Designing a minibinder against 3-hydroxyacyl-ACP dehydratase FabZ from Flavobacteriales

Target sequence: MQAILESHQIIQILNYRFPFLLIDKITDYKKGTELKAIKAVSMGEPYFAGHFPDFPIMPGVIITEALSQAASLMVALDDLGWEVGMPIPLVERSVIGVLGNTQINFLKSVLPGNLLELAVNVDWRKGAACSISVKASVEGSICAKGKITVMTVDKNKLFL

Starting binder: SNLLLTFLFYIDDPKTDKYIEALIFTWPDDDDEDILGIKILIGTYDKKTKTQTTNTFYFLVRN

In silico complex, binder last:
């Protein structure tokens, strides 16, 4: 569980903040290929409100969001030219990564107290689009796996 | 001045093998606090295949 990037460094890369930043640590990174991350699942998290009153289960959509944030981190680090051991470049954010379509198969429930291990691997990258295979595991058992597309988009095109 | 909002809910239709989970959340932009990000994830879960597909909507608004 050794981190190569901690939460205070991750917030320099993703523009999400409490309570929507779900990635606690990055534990492995191979430029252009893969990233591994950790999400500690706690009963204190707001998405357990109502899901479910007698049996807390991490919602599938939240697992998908955690995987998409890990995928976005991988793409962002690649685009920054970052390698393990470098400081995070301080750059102006004119582009951001957004989630495209996802398809995730859920194999096992994720519960409070679990340490969710996230792994994301590049399938292909074409221009602004990147297709990524993803998986989430607890104690070596796969809980979720599937595919995510991440798109790099000009920030100005997202304004309403 | 910005309120960070989260809605998580699901709709289970007992007449089908599917249910919907939806997440809506907002966050202030790091670089410009007058800008608010909005993300909407709508996941359709198929009970037979145990597969969720999502549609994602991402917006920025200026306060």
């Amino acid at each position: 569980m050794q981190a190569i990037l901690e939460s205070h460094q991750i917030i320099q890369i993703l523009n999400y903040r409490f309570p929507f930043l779900l990635i606690d640590k990055i534990t492995d990174y191979k430029k252009g290929t893969e990233l591994k991350a950790i999400k500690a699942v706690s009963m204190g998290e707001p998405y357990f409100a109502g899901h479910f009153p007698d049996f807390p289960i991490m919602p599938g959509v939240i697992i998908t969001e955690a995987l998409s944030q890990a995928a976005s981190l991988m793409v962002a680090l690649d685009d920054l030219g970052w390698e393990v051991g470098m400081p995070i470049p301080l750059v102006e954010r004119s582009v951001i990564g957004v989630l495209g379509n996802t398809q995730i198969n859920f194999l096992k429930s994720v519960l409070p107290g679990n340490l969710l291990e996230l792994a994301v691997n590049v399938d292909w990258r074409k221009g602004a689009a990147c297709s990524i295979s993803v998986k989430a595991s607890v104690e070596g058992s796969i809980c979720a796996k599937g595919k995510i597309t991440v798109m790099t988009v000009d920030k100005n095109k997202l304004f309403l | 001045s910005n309120l960070l909002l989260t809605f998580l809910f699901y709709i289970d239709d007992p007449k089908t093998d599917k249910y919907i989970e939806a997440l809506i959340f907002t966050w202030p932009d790091d670089d410009d606090e007058d800008i608010l990000g909005i993300k909407i994830l709508i996941g359709t879960y198929d009970k037979k295949t145990k597969t969720q597909t999502t549609n994602t909507f991402y917006f920025l608004v200026r306060n």

Every structure and every effect on binding described here is a computed prediction, not a measurement.

1. With the starting binder as the reference, what follows from changing tyrosine 58 to arginine and phenylalanine 59 to isoleucine? The variant is predicted to bind more weakly. In the reference's fourth strand, Tyr58 lies against target Tyr16, Ile96, Val98 and Leu158, and Phe59 meets target Leu160. The variant cannot be placed reliably. A charge probably suits this hydrophobic patch poorly, though either substitution could be responsible.

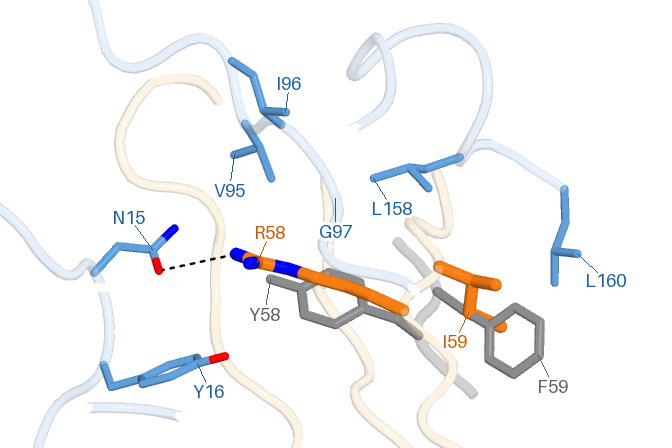
Tyrosine 58 to arginine and phenylalanine 59 to isoleucine near target Tyr16, Ile96 and Leu160, with old side chains gray, new ones orange and target residues blue. Throughout, dashed lines are the polar contacts of just the one model drawn; the description keeps to bonds found in a majority of the models.

2. Does changing leucine 5 to isoleucine matter? The design scores level with the reference, which is kept. Neither side chain at this first-strand position holds a contact with the target, which may explain the tolerance.

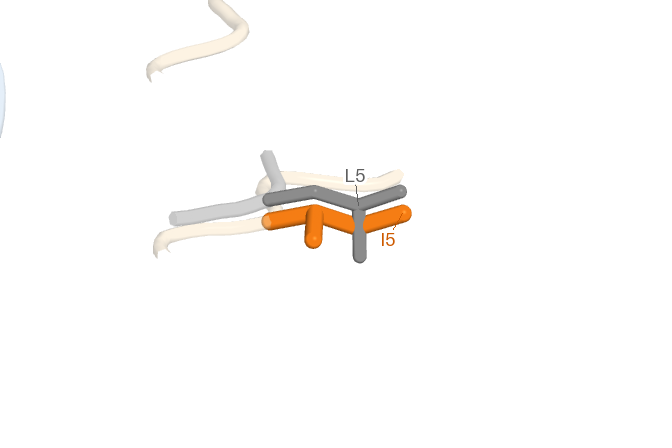
Leucine 5 to isoleucine, with no target residue close enough to draw.

3. What about leucine 5 to methionine with lysine 39 to glutamine? This is a poorer predicted binder, with no dependable bound structure. Lys39, in the binder's third strand, forms a salt bridge with target Glu65 that neutral glutamine cannot reproduce. That is a plausible cause, although the round does not isolate it.

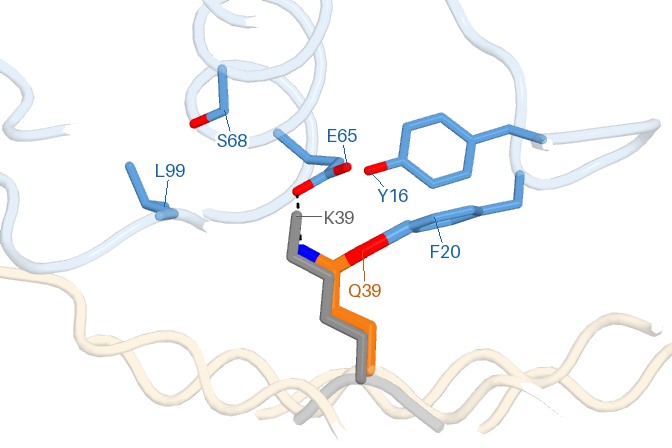
Lysine 39 to glutamine near target Tyr16, Phe20 and Glu65.

4. How do leucine 23 to isoleucine and phenylalanine 59 to methionine fare together? They score about the same as the reference and are not adopted. In the second strand, Ile23 keeps leucine's contact with target Val61 but loses Ile62, while Met59 only grazes target Leu160, where phenylalanine rested. Both sites seem to tolerate some hydrophobic variation.

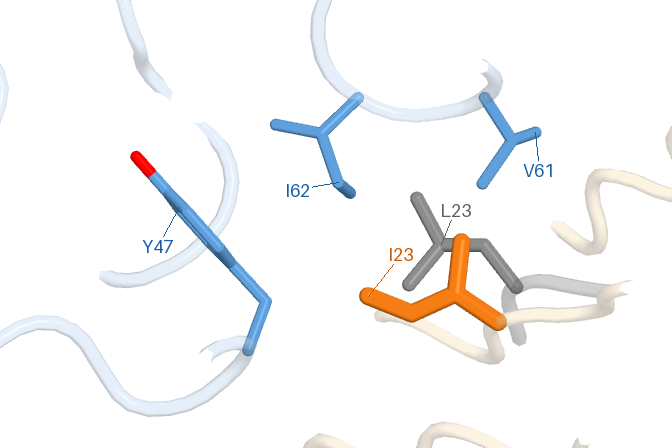
Leucine 23 to isoleucine near target Tyr47, Val61 and Ile62.

5. What comes of changing aspartate 30 to histidine and leucine 60 to phenylalanine? The pair is predicted to bind more tightly, giving a new reference. In a binder loop, His30 replaces a salt bridge to target Arg17 with a hydrogen bond and also touches target Asn15. Binder Phe60 retains leucine's backbone hydrogen bonds and its packing against target Lys155, Leu158 and Phe159, and reaches Ile96 too. The ring may fill this surface better, but neither substitution can be credited alone.

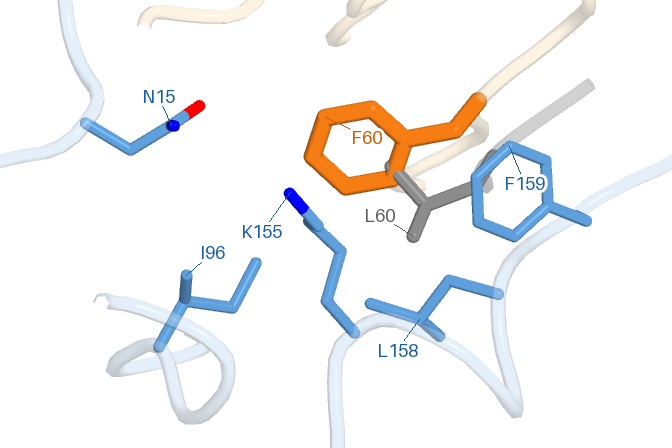
Leucine 60 to phenylalanine near target Ile96, Lys155, Leu158 and Phe159.

6. What does changing histidine 30 to proline do? The result scores above the reference and replaces it. Pro30 gives up the hydrogen bond to target Arg17 and nestles against Asn15, Arg17 and Arg93, while binder Trp27 gains a hydrogen bond to the backbone of target Asn15. Proline's restricted backbone may hold the loop in a shape that fits here.

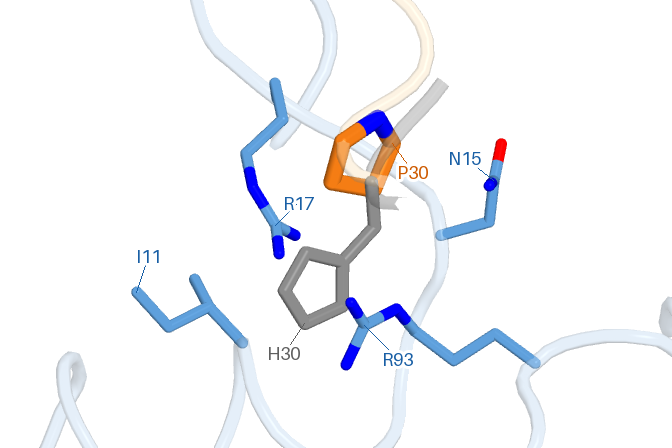
Histidine 30 to proline near target Asn15, Arg17 and Arg93.

7. How does the binder respond to changing glycine 43 to valine? It scores far below the reference. Gly43, in the third strand, just brushes target Val61, and the variant finds no reliable position on the target. There may be no room for a branched side chain.

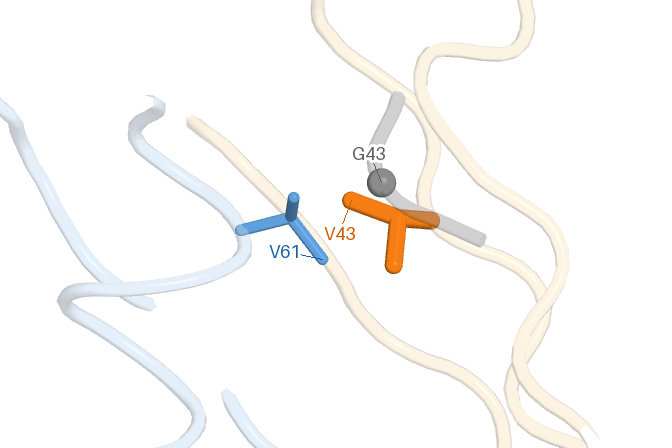
Glycine 43 to valine beside target Val61.

8. What is the effect of changing tryptophan 27 to phenylalanine? Predicted binding is essentially unchanged, and tryptophan stays. From the second strand, Trp27 hydrogen-bonds to target Asn15 and lies against Tyr16, Arg17 and Phe20. The smaller ring keeps only Tyr16. New packing of binder Leu8 against target Pro59, and of binder Pro28 against target Arg17, may compensate.

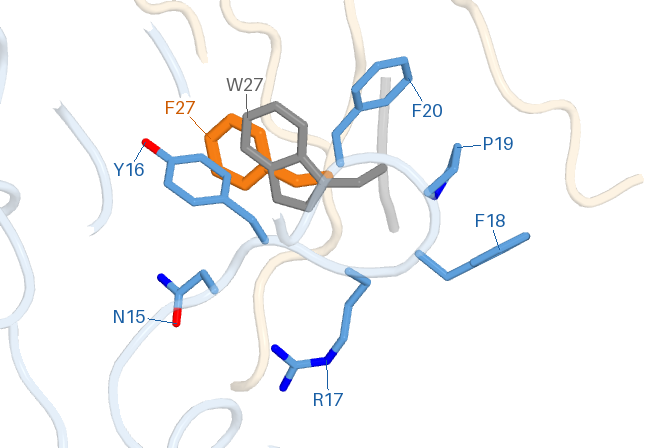
Tryptophan 27 to phenylalanine near target Asn15, Tyr16, Arg17 and Phe20.

9. Where does changing aspartate 31 to asparagine leave the design? It is predicted to bind more weakly. The binder's loop residue Asp31 forms a salt bridge with target Arg93, whereas Asn31 merely skims target Glu92. Binder Pro30 also loses contact with that arginine. Since aspartate and asparagine are similar in size, the missing charge is the likely cause.

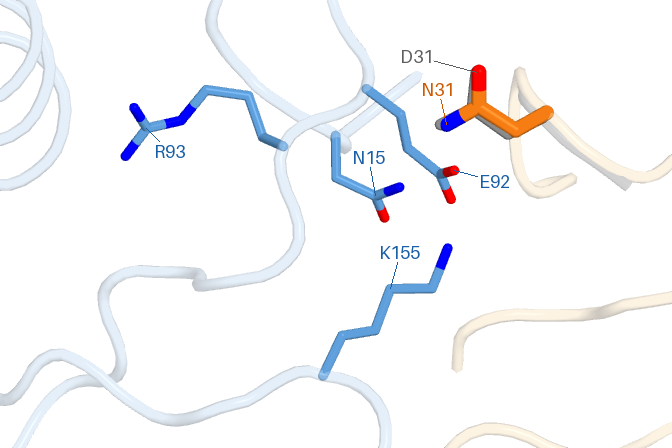
Aspartate 31 to asparagine near target Glu92 and Arg93.

10. What happens when leucine 23 to proline is paired with phenylalanine 25 to leucine? The result is a far poorer predicted binder, with no trustworthy model of the complex. In the reference, both residues touch target Ile62, and Phe25 also covers target Pro19 and Phe20. Proline lacks a backbone amide hydrogen and may disrupt the second strand where isoleucine was tolerated. Losing the aromatic ring could also contribute.

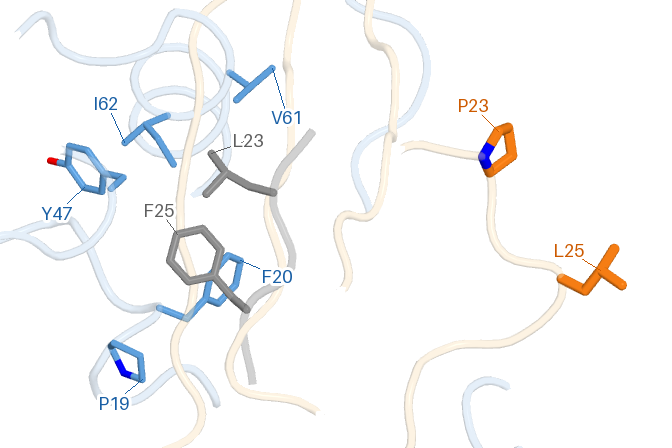
Leucine 23 to proline and phenylalanine 25 to leucine, laid onto the reference pose near target Pro19, Phe20 and Ile62.

11. How does leucine 4 to glutamate with aspartate 29 to alanine turn out? The variant is predicted to bind much more weakly. Binder Leu4 rests on target Pro19 and binder Asp29 forms a salt bridge with target Lys155, but neither replacement in these loops holds a contact. The binder also shifts, losing first-strand contacts with target Pro46, His51 and Phe52. Either original residue, or both, may help anchor it.

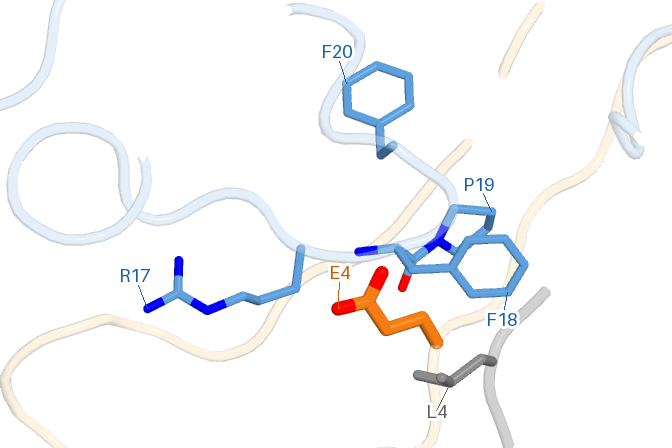
Leucine 4 to glutamate near target Phe18 and Pro19.

12. Does changing proline 28 to alanine make a difference? The design scores below the reference. Pro28, at the end of the second strand, only brushes target Arg17 and Phe18, and alanine makes no lasting contact. Yet the binder moves, its first strand trading target Pro46, His51 and Phe52 for Phe20 and Ile62. This suggests that the proline matters mainly for backbone shape.

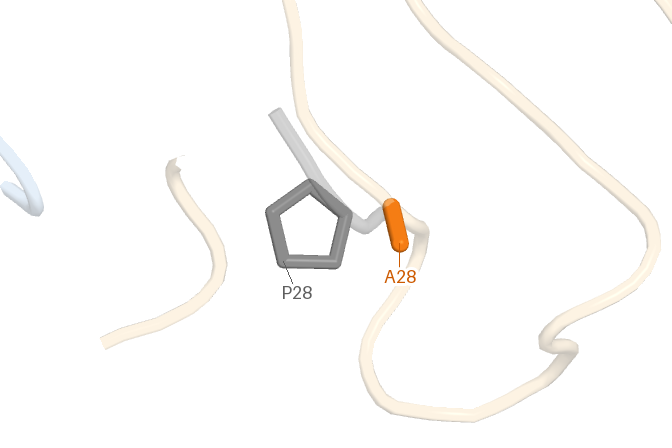
Proline 28 to alanine, with the old binder laid onto the new pose and no target residue close enough to draw.

13. What results from changing threonine 6 to leucine? This better predicted binder becomes the reference. In the first strand, Thr6 touches target Pro46, while Leu6 has no consistent partner in this model. Elsewhere, binder Lys39 gains a hydrogen bond to target Tyr16, and binder Thr53 meets target Asn101. The contacts at position 6 itself do not explain the gain.

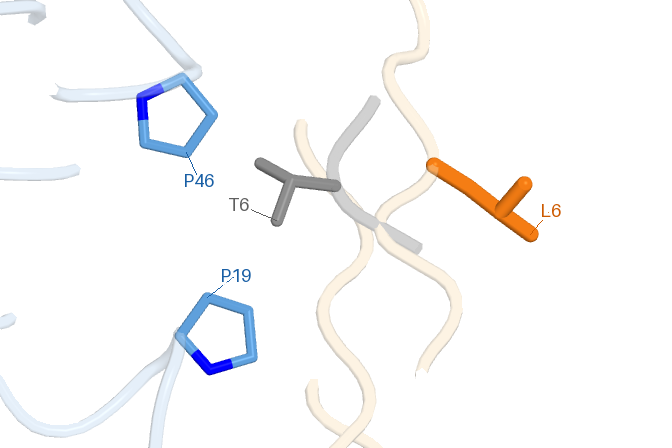
Threonine 6 to leucine near target Pro19 and Pro46.

14. How does tyrosine 58 to phenylalanine compare? Weaker binding is predicted. The ring still meets target Tyr16 and Leu158 but exchanges Val95 for Ile96, and the new contacts of binder Lys39 and Thr53 disappear. Tyrosine's hydroxyl may help position the ring, although it shows no hydrogen bond to the target.

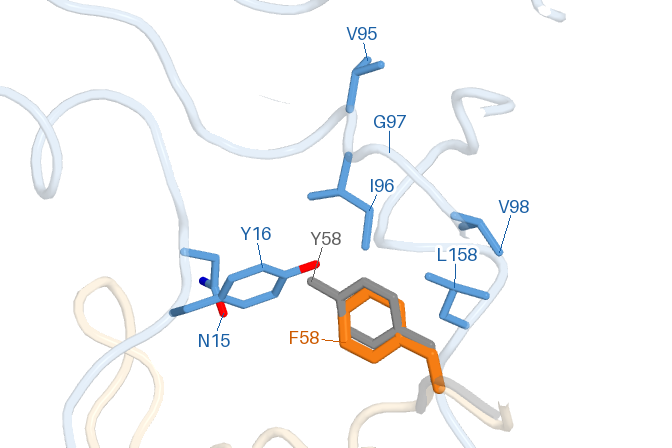
Tyrosine 58 to phenylalanine near target Tyr16, Val95, Ile96 and Leu158.

15. What do tyrosine 10 to arginine and proline 30 to glutamate do together? They make a poorer predicted binder. First-strand Tyr10 leans on target Phe52, which Arg10 hardly reaches. Binder Glu30 loses proline's packing against target Asn15, Arg17 and Arg93, and forms no salt bridge despite the nearby arginines. Lost packing at either site could account for the result.

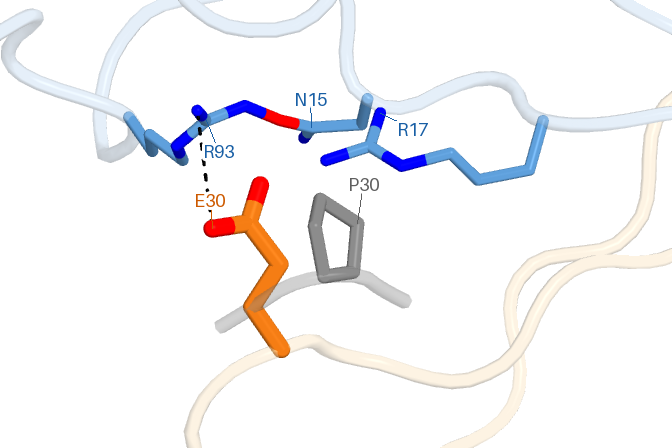
Proline 30 to glutamate near target Asn15, Arg17 and Arg93.

16. What follows from changing leucine 4 to serine and aspartate 17 to glycine? The design is predicted to bind more tightly, and both substitutions are kept. Leu4 has no stable target contact in the current reference, whereas Ser4 hydrogen-bonds to the backbone of target Phe18 and sits against Pro19. A small hydroxyl side chain may fit where leucine and glutamate do not. Binder position 17 holds no contact before or after, but an indirect contribution cannot be excluded.

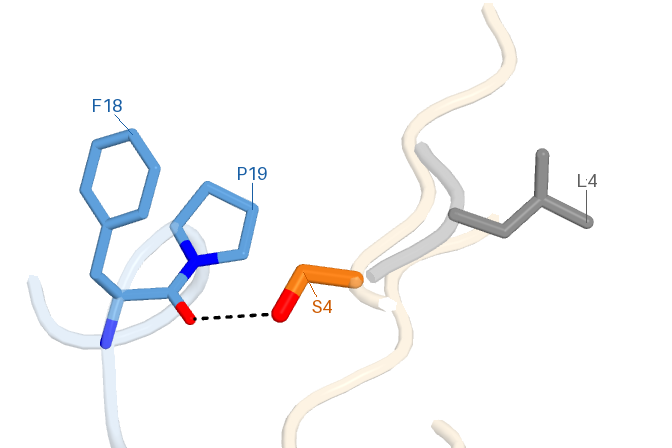
Leucine 4 to serine beside target Phe18 and Pro19.

The best design comes from round 16 and scores far above the start, with a confidently predicted interface. It carries Ser4, Leu6, Gly17, Pro30 and Phe60, and in its model Leu6 does reach target Pro46.

Final binder: SNLSLLFLFYIDDPKTGKYIEALIFTWPDPDDEDILGIKILIGTYDKKTKTQTTNTFYFFVRN

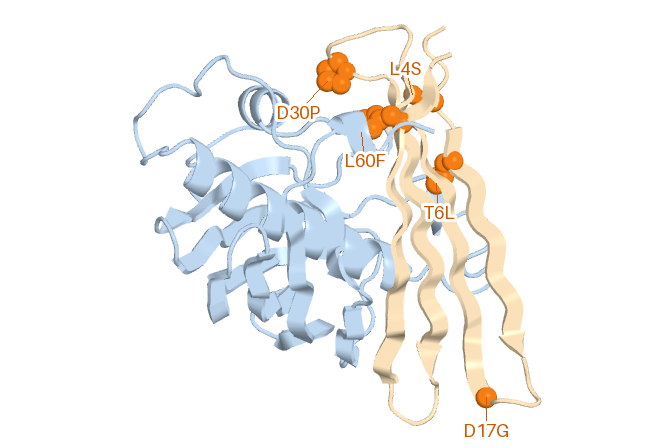
The final complex, with the target pale blue, the binder pale orange and side chains that differ from the start as orange spheres.

The predictions favor a binder whose fourth strand pairs with the target backbone at Thr102, Ile104, Phe106, Leu158 and Leu160. They favor tyrosine at binder position 58, against target Tyr16 and Leu158, and a large hydrophobic residue at 60. Binder positions 23, 25 and 27 supply hydrophobic or aromatic side chains to the patch around target Phe20 and Ile62. The best design also keeps binder Asp29, Asp31 and Lys39 opposite target Lys155, Arg93 and Glu65 respectively, although only the charge at 31 is tested alone. Binder Glu21 hydrogen-bonds to target His51 and the backbone of Gly60 and Val61, but is never varied.

For shape, the predictions favor prolines at binder positions 28 and 30, glycine at 43, leucine at 6, and serine at 4 together with glycine at 17. They disfavor valine at 43, alanine at 28, asparagine at 31 and phenylalanine at 58. Less certainly, because the substitutions come in pairs, they argue against proline at 23, charges in place of interface aromatics, and removing the salt bridges at 29 and 39.